# Nanobody design against a LysM domain protein

A tryptophan on a short helix marks the site studied here, with an arginine one turn away and hydrophobic strand residues nearby. The target is a LYK3/4/5 second LysM domain-containing protein from Pentapetalae, and the binder is a nanobody. All structures and binding effects described here are computed predictions; none was measured.

Target sequence: MRTEGSCSSSCLALASYYIQEGTNLTYINNLFNQQSSEIQKYNPNLKNIDVILTHTRINVPFTCECLNGLFLGHTFSYTANHGDTYSSIANLIYSNLTTEDWVTRVNSYRPTDIPDSAKINVTVNCSCGDKHVSKDFGLFLTYPIRKGQNLKSIAAENGGVPAAVLQRYNPSSDFSAGHGLVFVPARG

Starting nanobody: EVQLQASGGGLVQAGGSLRLSCAASGSTSNILLTAWYRQSPGKERELVAKSIMDTRKYADSVKGRFTISNDAAKNTVDLQMNSLKPEDTAVYYCNAEILRSRTYPDLRDDVWGQGTQVTVSS

Numbering runs sequentially along each chain and follows no antibody scheme. The tryptophan and arginine are target W102 and R105. Mutations always refer to the nanobody, and each variant is built on and compared with the baseline, the best design so far.

1. M53D with R108Q is expected to hurt greatly, and no reliable complex is predicted. In CDR2, M53 rests against target N68 and F71, where a carboxylate is probably unwelcome. In CDR3, R108 forms a salt bridge with target D101, which glutamine cannot. Either mutation could be responsible.

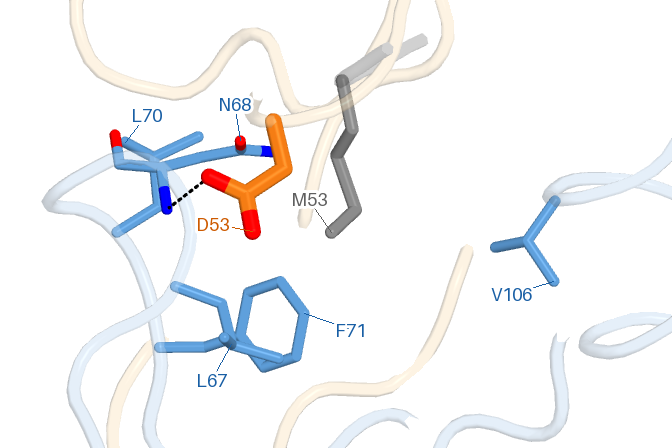
M53D near target L67, N68 and F71, with the old side chain gray, the new one orange and target residues blue. Each close-up shows one of several predicted models, with close polar atoms joined by dashes; some don't hold up in repeat predictions, and the text doesn't count them.

2. T55W with T103N scores level with the baseline, which is retained. The pose shifts. In CDR2, W55 keeps threonine's hydrogen bond to the target V106 backbone and adds packing on R105. In CDR3, N103 trades contact with target F183 for hydrogen bonds to N170, S173 and L181. Losses elsewhere, including framework D60's salt bridge to target R110, may offset these gains.

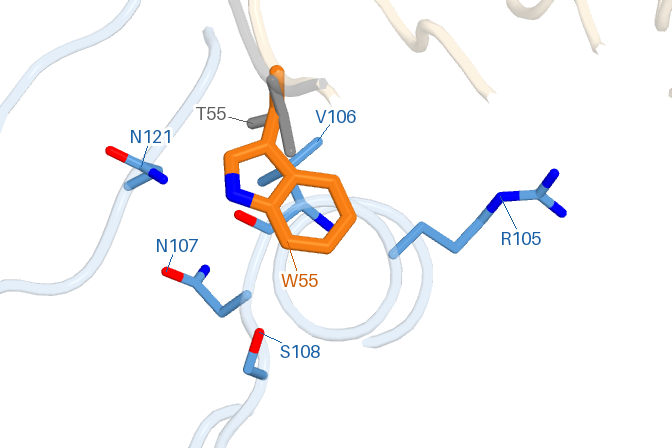
T55W beside target R105, V106 and N107, with the old binder laid onto the new pose.

3. L32V with D106P is computed to be strongly unfavorable, leaving no dependable pose. CDR1's L32 lies against target F71 and W102, and CDR3's D106 hydrogen-bonds to the same tryptophan. Valine has less reach, while proline lacks the carboxylate and constrains the loop, so both may weaken the hold on target W102.

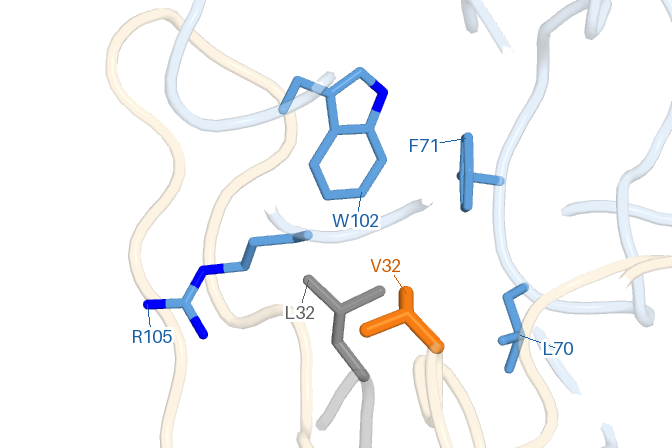
L32V near target L70, F71 and W102.

4. L32I with R102N scores far below the baseline, and the binder cannot be placed with confidence. Isoleucine keeps leucine's size but branches closer to the backbone. Asparagine is probably too short to reproduce the hydrogen bonds from CDR3's R102 to the backbone of target G5, G69 and L70.

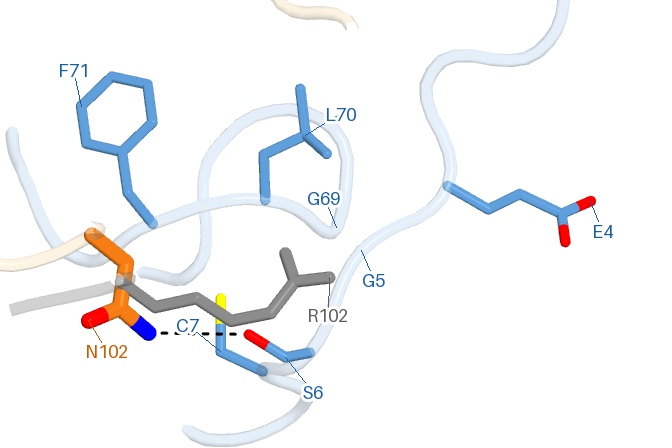
R102N near target G5, G69 and L70.

5. L32R with R108H is expected to hurt badly, again without a credible complex. Arginine brings charge to leucine's place against the target's aromatic rings, and histidine is unlikely to keep the salt bridge to target D101. The L32 variants together suggest a need for leucine's shape, though each carries a second mutation.

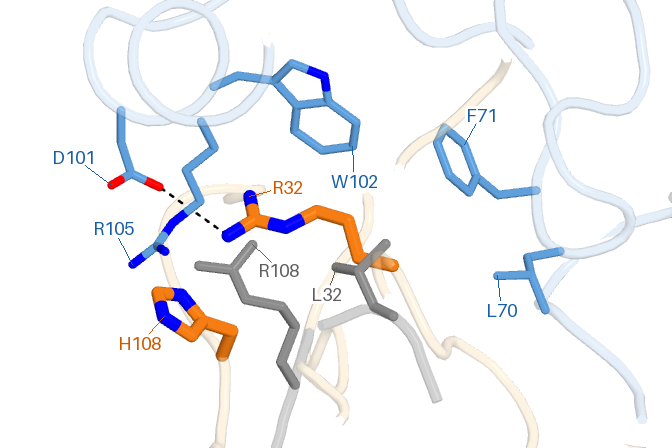
L32R and R108H with target F71, D101, W102 and R105.

6. For T55Y with T103D, the computed effect is strongly unfavorable. Y55 packs along target V106, N107 and S108 and hydrogen-bonds to the last two, but D103 only grazes target F183. Binder D60, L99 and Y104 also lose interactions. New hydrogen bonds at one position evidently need not improve the whole interface.

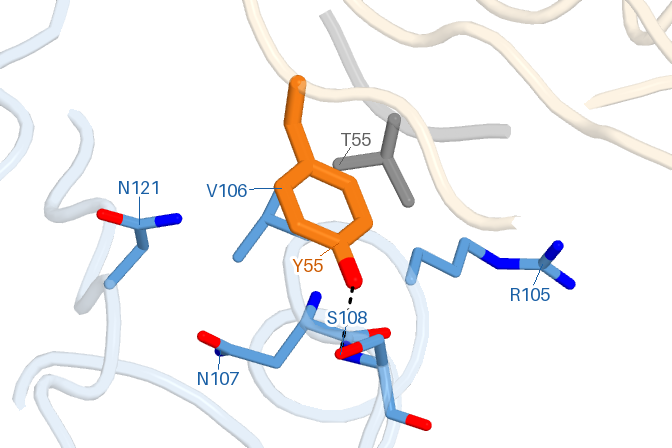
T55Y beside target V106, N107 and S108.

7. E97L with T103R scores below the baseline. In CDR3, E97 forms a salt bridge with target R105; leucine merely packs against it. R103 finds a new salt bridge with target D130, but the pose moves and binder I52 and T55 lose contacts on the helix. The new charge pair may be a poor substitute for the old.

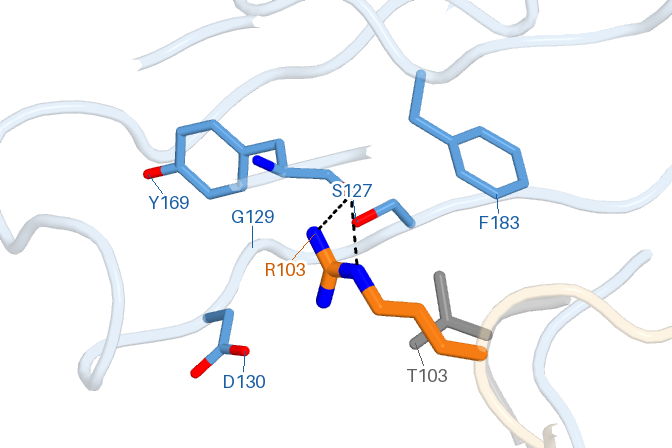
T103R near target D130, Y169 and F183.

8. I31L with E97D is expected to hurt severely, and no trustworthy pose emerges. CDR1's I31 only brushes target L70. Aspartate preserves E97's charge but is one carbon shorter, so it may fail to reach target R105, although an effect of I31L on loop shape cannot be excluded.

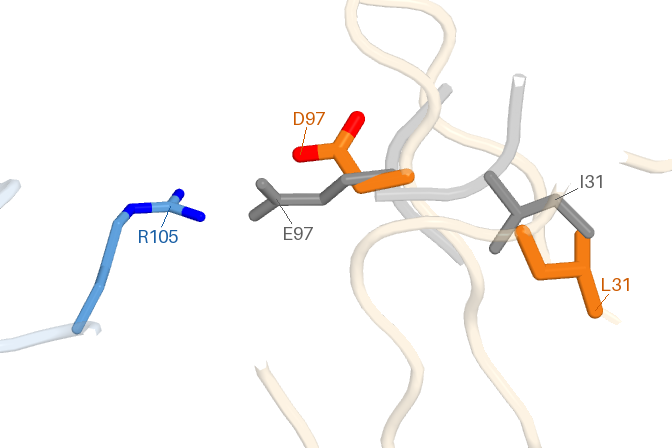
E97D and I31L with target R105, the variant laid onto the earlier design's pose.

9. L33V with T55L scores far below the baseline, with the binding mode unresolved. CDR1's L33 has little contact with target R105. Leucine at 55 lacks threonine's hydroxyl, yet position 55 has already accepted tryptophan. The contacts do not explain so large a loss.

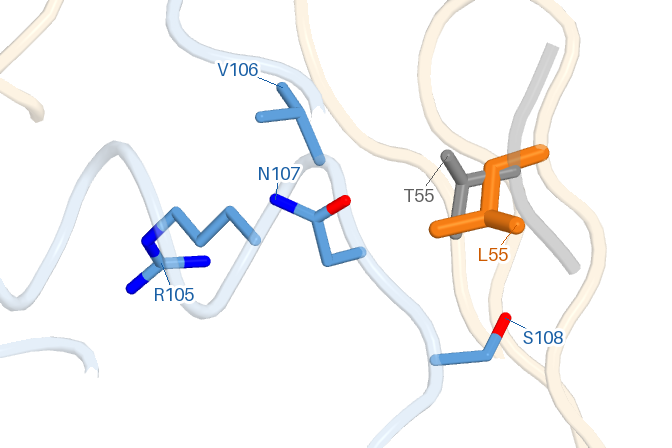
T55L near target R105, V106 and N107.

10. T55M with R102Y is computed to be unfavorable. M55 still packs on target V106 and N107 but loses the backbone hydrogen bond. Y102 lies along target E4 to C7 and makes a backbone hydrogen bond with L72, giving up arginine's bonds to target G5, G69 and L70. The broader packing apparently does not repay these polar losses.

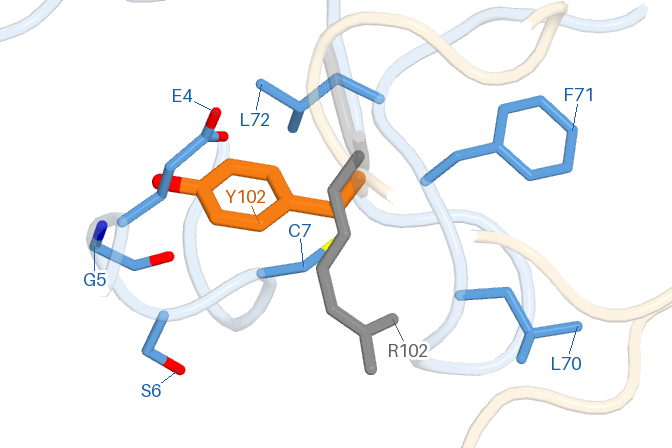
R102Y among target E4, G5, S6, C7 and L72.

11. L99I with P105T is expected to make little difference, so the baseline stands. Both positions are in CDR3. I99 touches target L70 as leucine does. T105 keeps proline's packing on target F71 and W102 and adds hydrogen bonds to W102 and N125, suggesting that a small polar residue fits here.

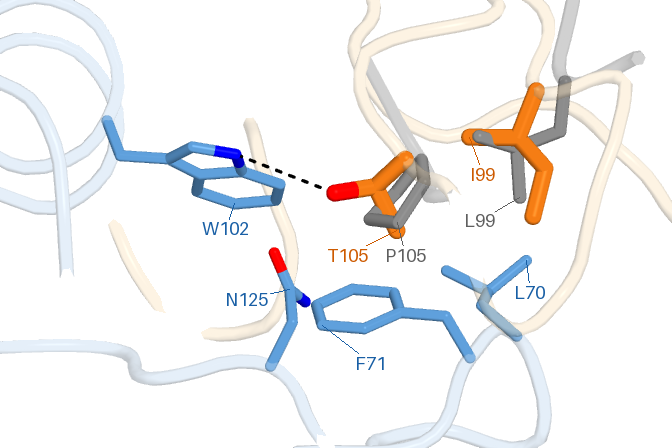
P105T and L99I with target L70, F71, W102 and N125.

12. E97M with P105R is computed to be highly unfavorable and yields no convincing complex. Methionine cannot form the salt bridge to target R105. Arginine may also be too large for the space among target F71, W102 and N125 that holds proline or threonine.

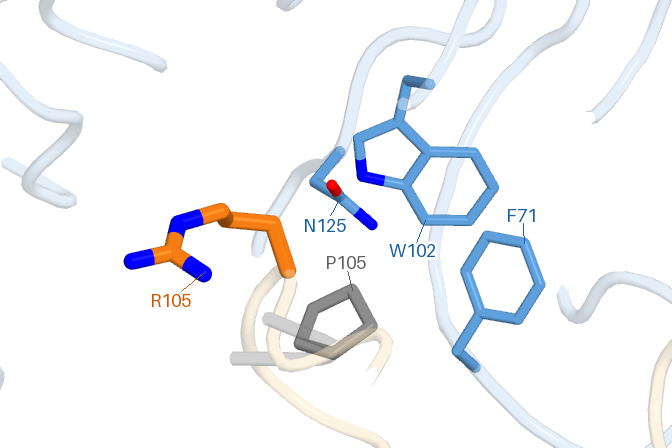
P105R near target F71, W102 and N125.

13. R56Y with L107D scores about even with the baseline and is not kept. CDR2's R56 scarcely meets target S108, whereas Y56 hydrogen-bonds to target N68 in a shifted pose that costs T55 its hold on target V106. CDR3 position 107 makes no lasting contact as either residue.

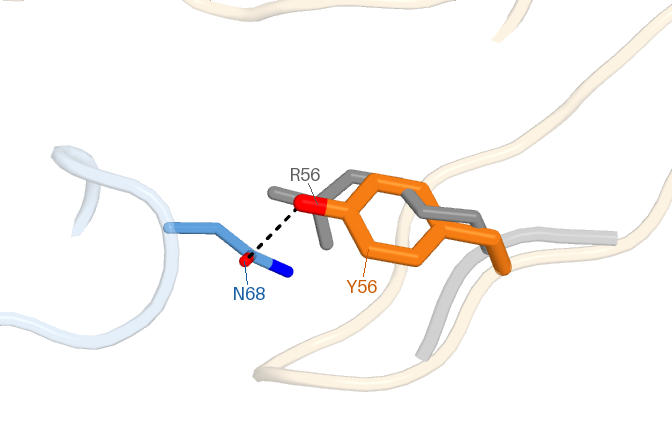
R56Y with target N68, the old binder laid onto the new pose.

14. M53F with R108I scores above the baseline and replaces it. F53 keeps methionine's contacts with target N68 and F71 and extends to L67, as suits an aromatic ring on a largely hydrophobic patch. I108 gives up the salt bridge to target D101 but packs on R105 without arginine's like-charge repulsion. Relief of that repulsion is unlikely to be the whole explanation, since the glutamine and histidine variants fare poorly. Binder L32, L33 and K50 gain contacts, while T103 and Y104 lose some. Neither mutation can be credited alone.

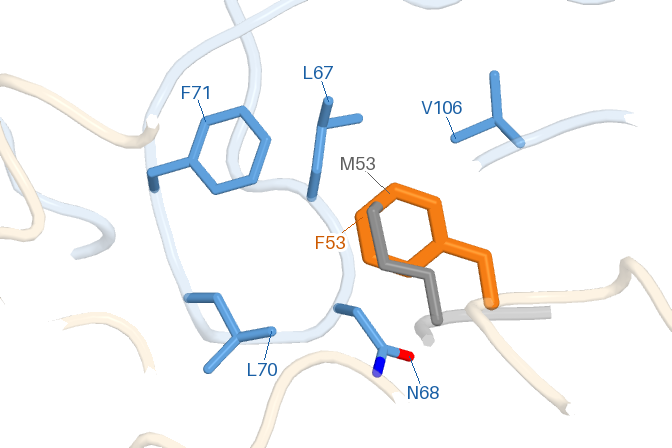
M53F beside target L67, N68 and F71.

15. E97Y with T103K is expected to hurt considerably relative to the new baseline. K103 reaches target D130, where threonine now has no steady partner. However, Y97 replaces the salt bridge to target R105 with packing, and binder D106 loses its hydrogen bond to target W102. As in variant 7, pairing with target D130 does not appear to compensate.

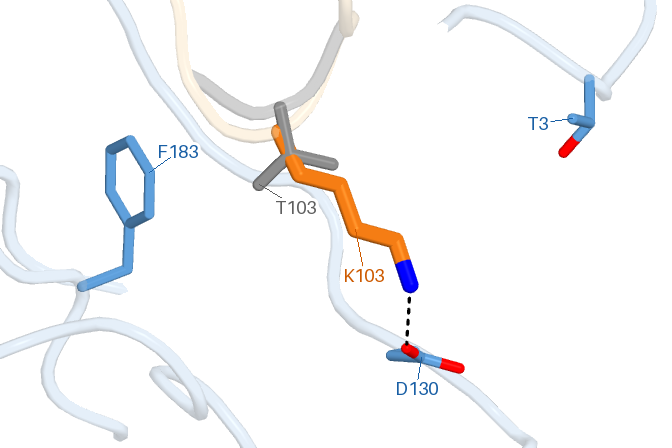
T103K near target T3, D130 and F183.

16. N30R with T55I is computed to be favorable, and both mutations are kept. CDR1's N30 only skims target L70; the longer R30 packs on it and hydrogen-bonds to the target G5 backbone. T55 has only marginal contact with target V106 and N121 in this baseline, and I55 packs on both. With threonine's earlier hydrogen bond already gone, replacing its hydroxyl probably costs little, though the two mutations are not tested separately.

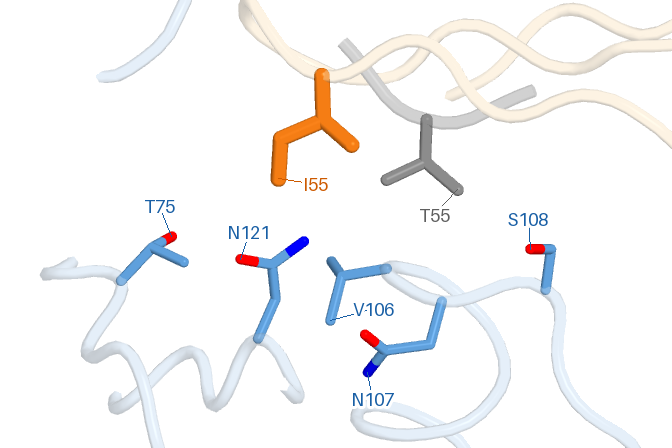
T55I beside target V106 and N121.

Variant 16 is the best design overall. It carries N30R, M53F, T55I and R108I, scores far above the starting nanobody, and has a confidently predicted interface.

Final nanobody: EVQLQASGGGLVQAGGSLRLSCAASGSTSRILLTAWYRQSPGKERELVAKSIFDIRKYADSVKGRFTISNDAAKNTVDLQMNSLKPEDTAVYYCNAEILRSRTYPDLIDDVWGQGTQVTVSS

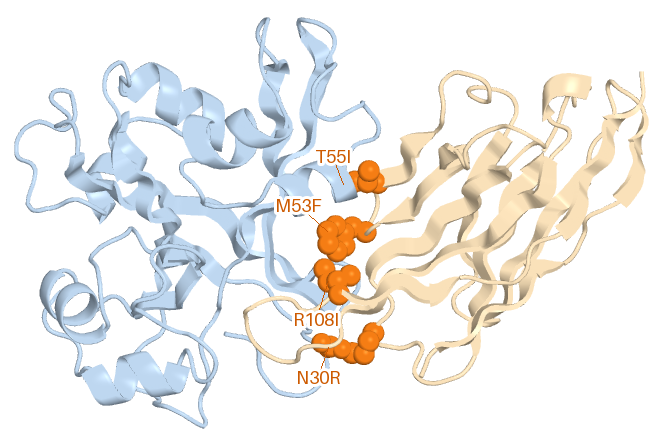
The final complex, with the target pale blue, the binder pale orange and side chains that differ from the start as orange spheres.

Although paired mutations make single-position conclusions tentative, the predictions favor a binder that covers target W102 and the L67, L70 and F71 patch with hydrophobic side chains: leucine at 32 and 99, isoleucine at 52 and phenylalanine at 53. Isoleucine at 55 extends this cover to target V106 and N121, and Y104 packs on target L181 and F183. The favored polar anchors are E97 paired with target R105, D106 bonded to target W102, and R30 and K50 reaching the target backbone. Isoleucine at 108 accompanies these, and position 105 suits a compact residue such as proline or threonine.

The predictions argue against replacing L32 or R102, shortening or neutralizing E97, and placing charge at 32, 53, 103 or 105. They favor contacts added while the hold on target W102 and R105 stays intact.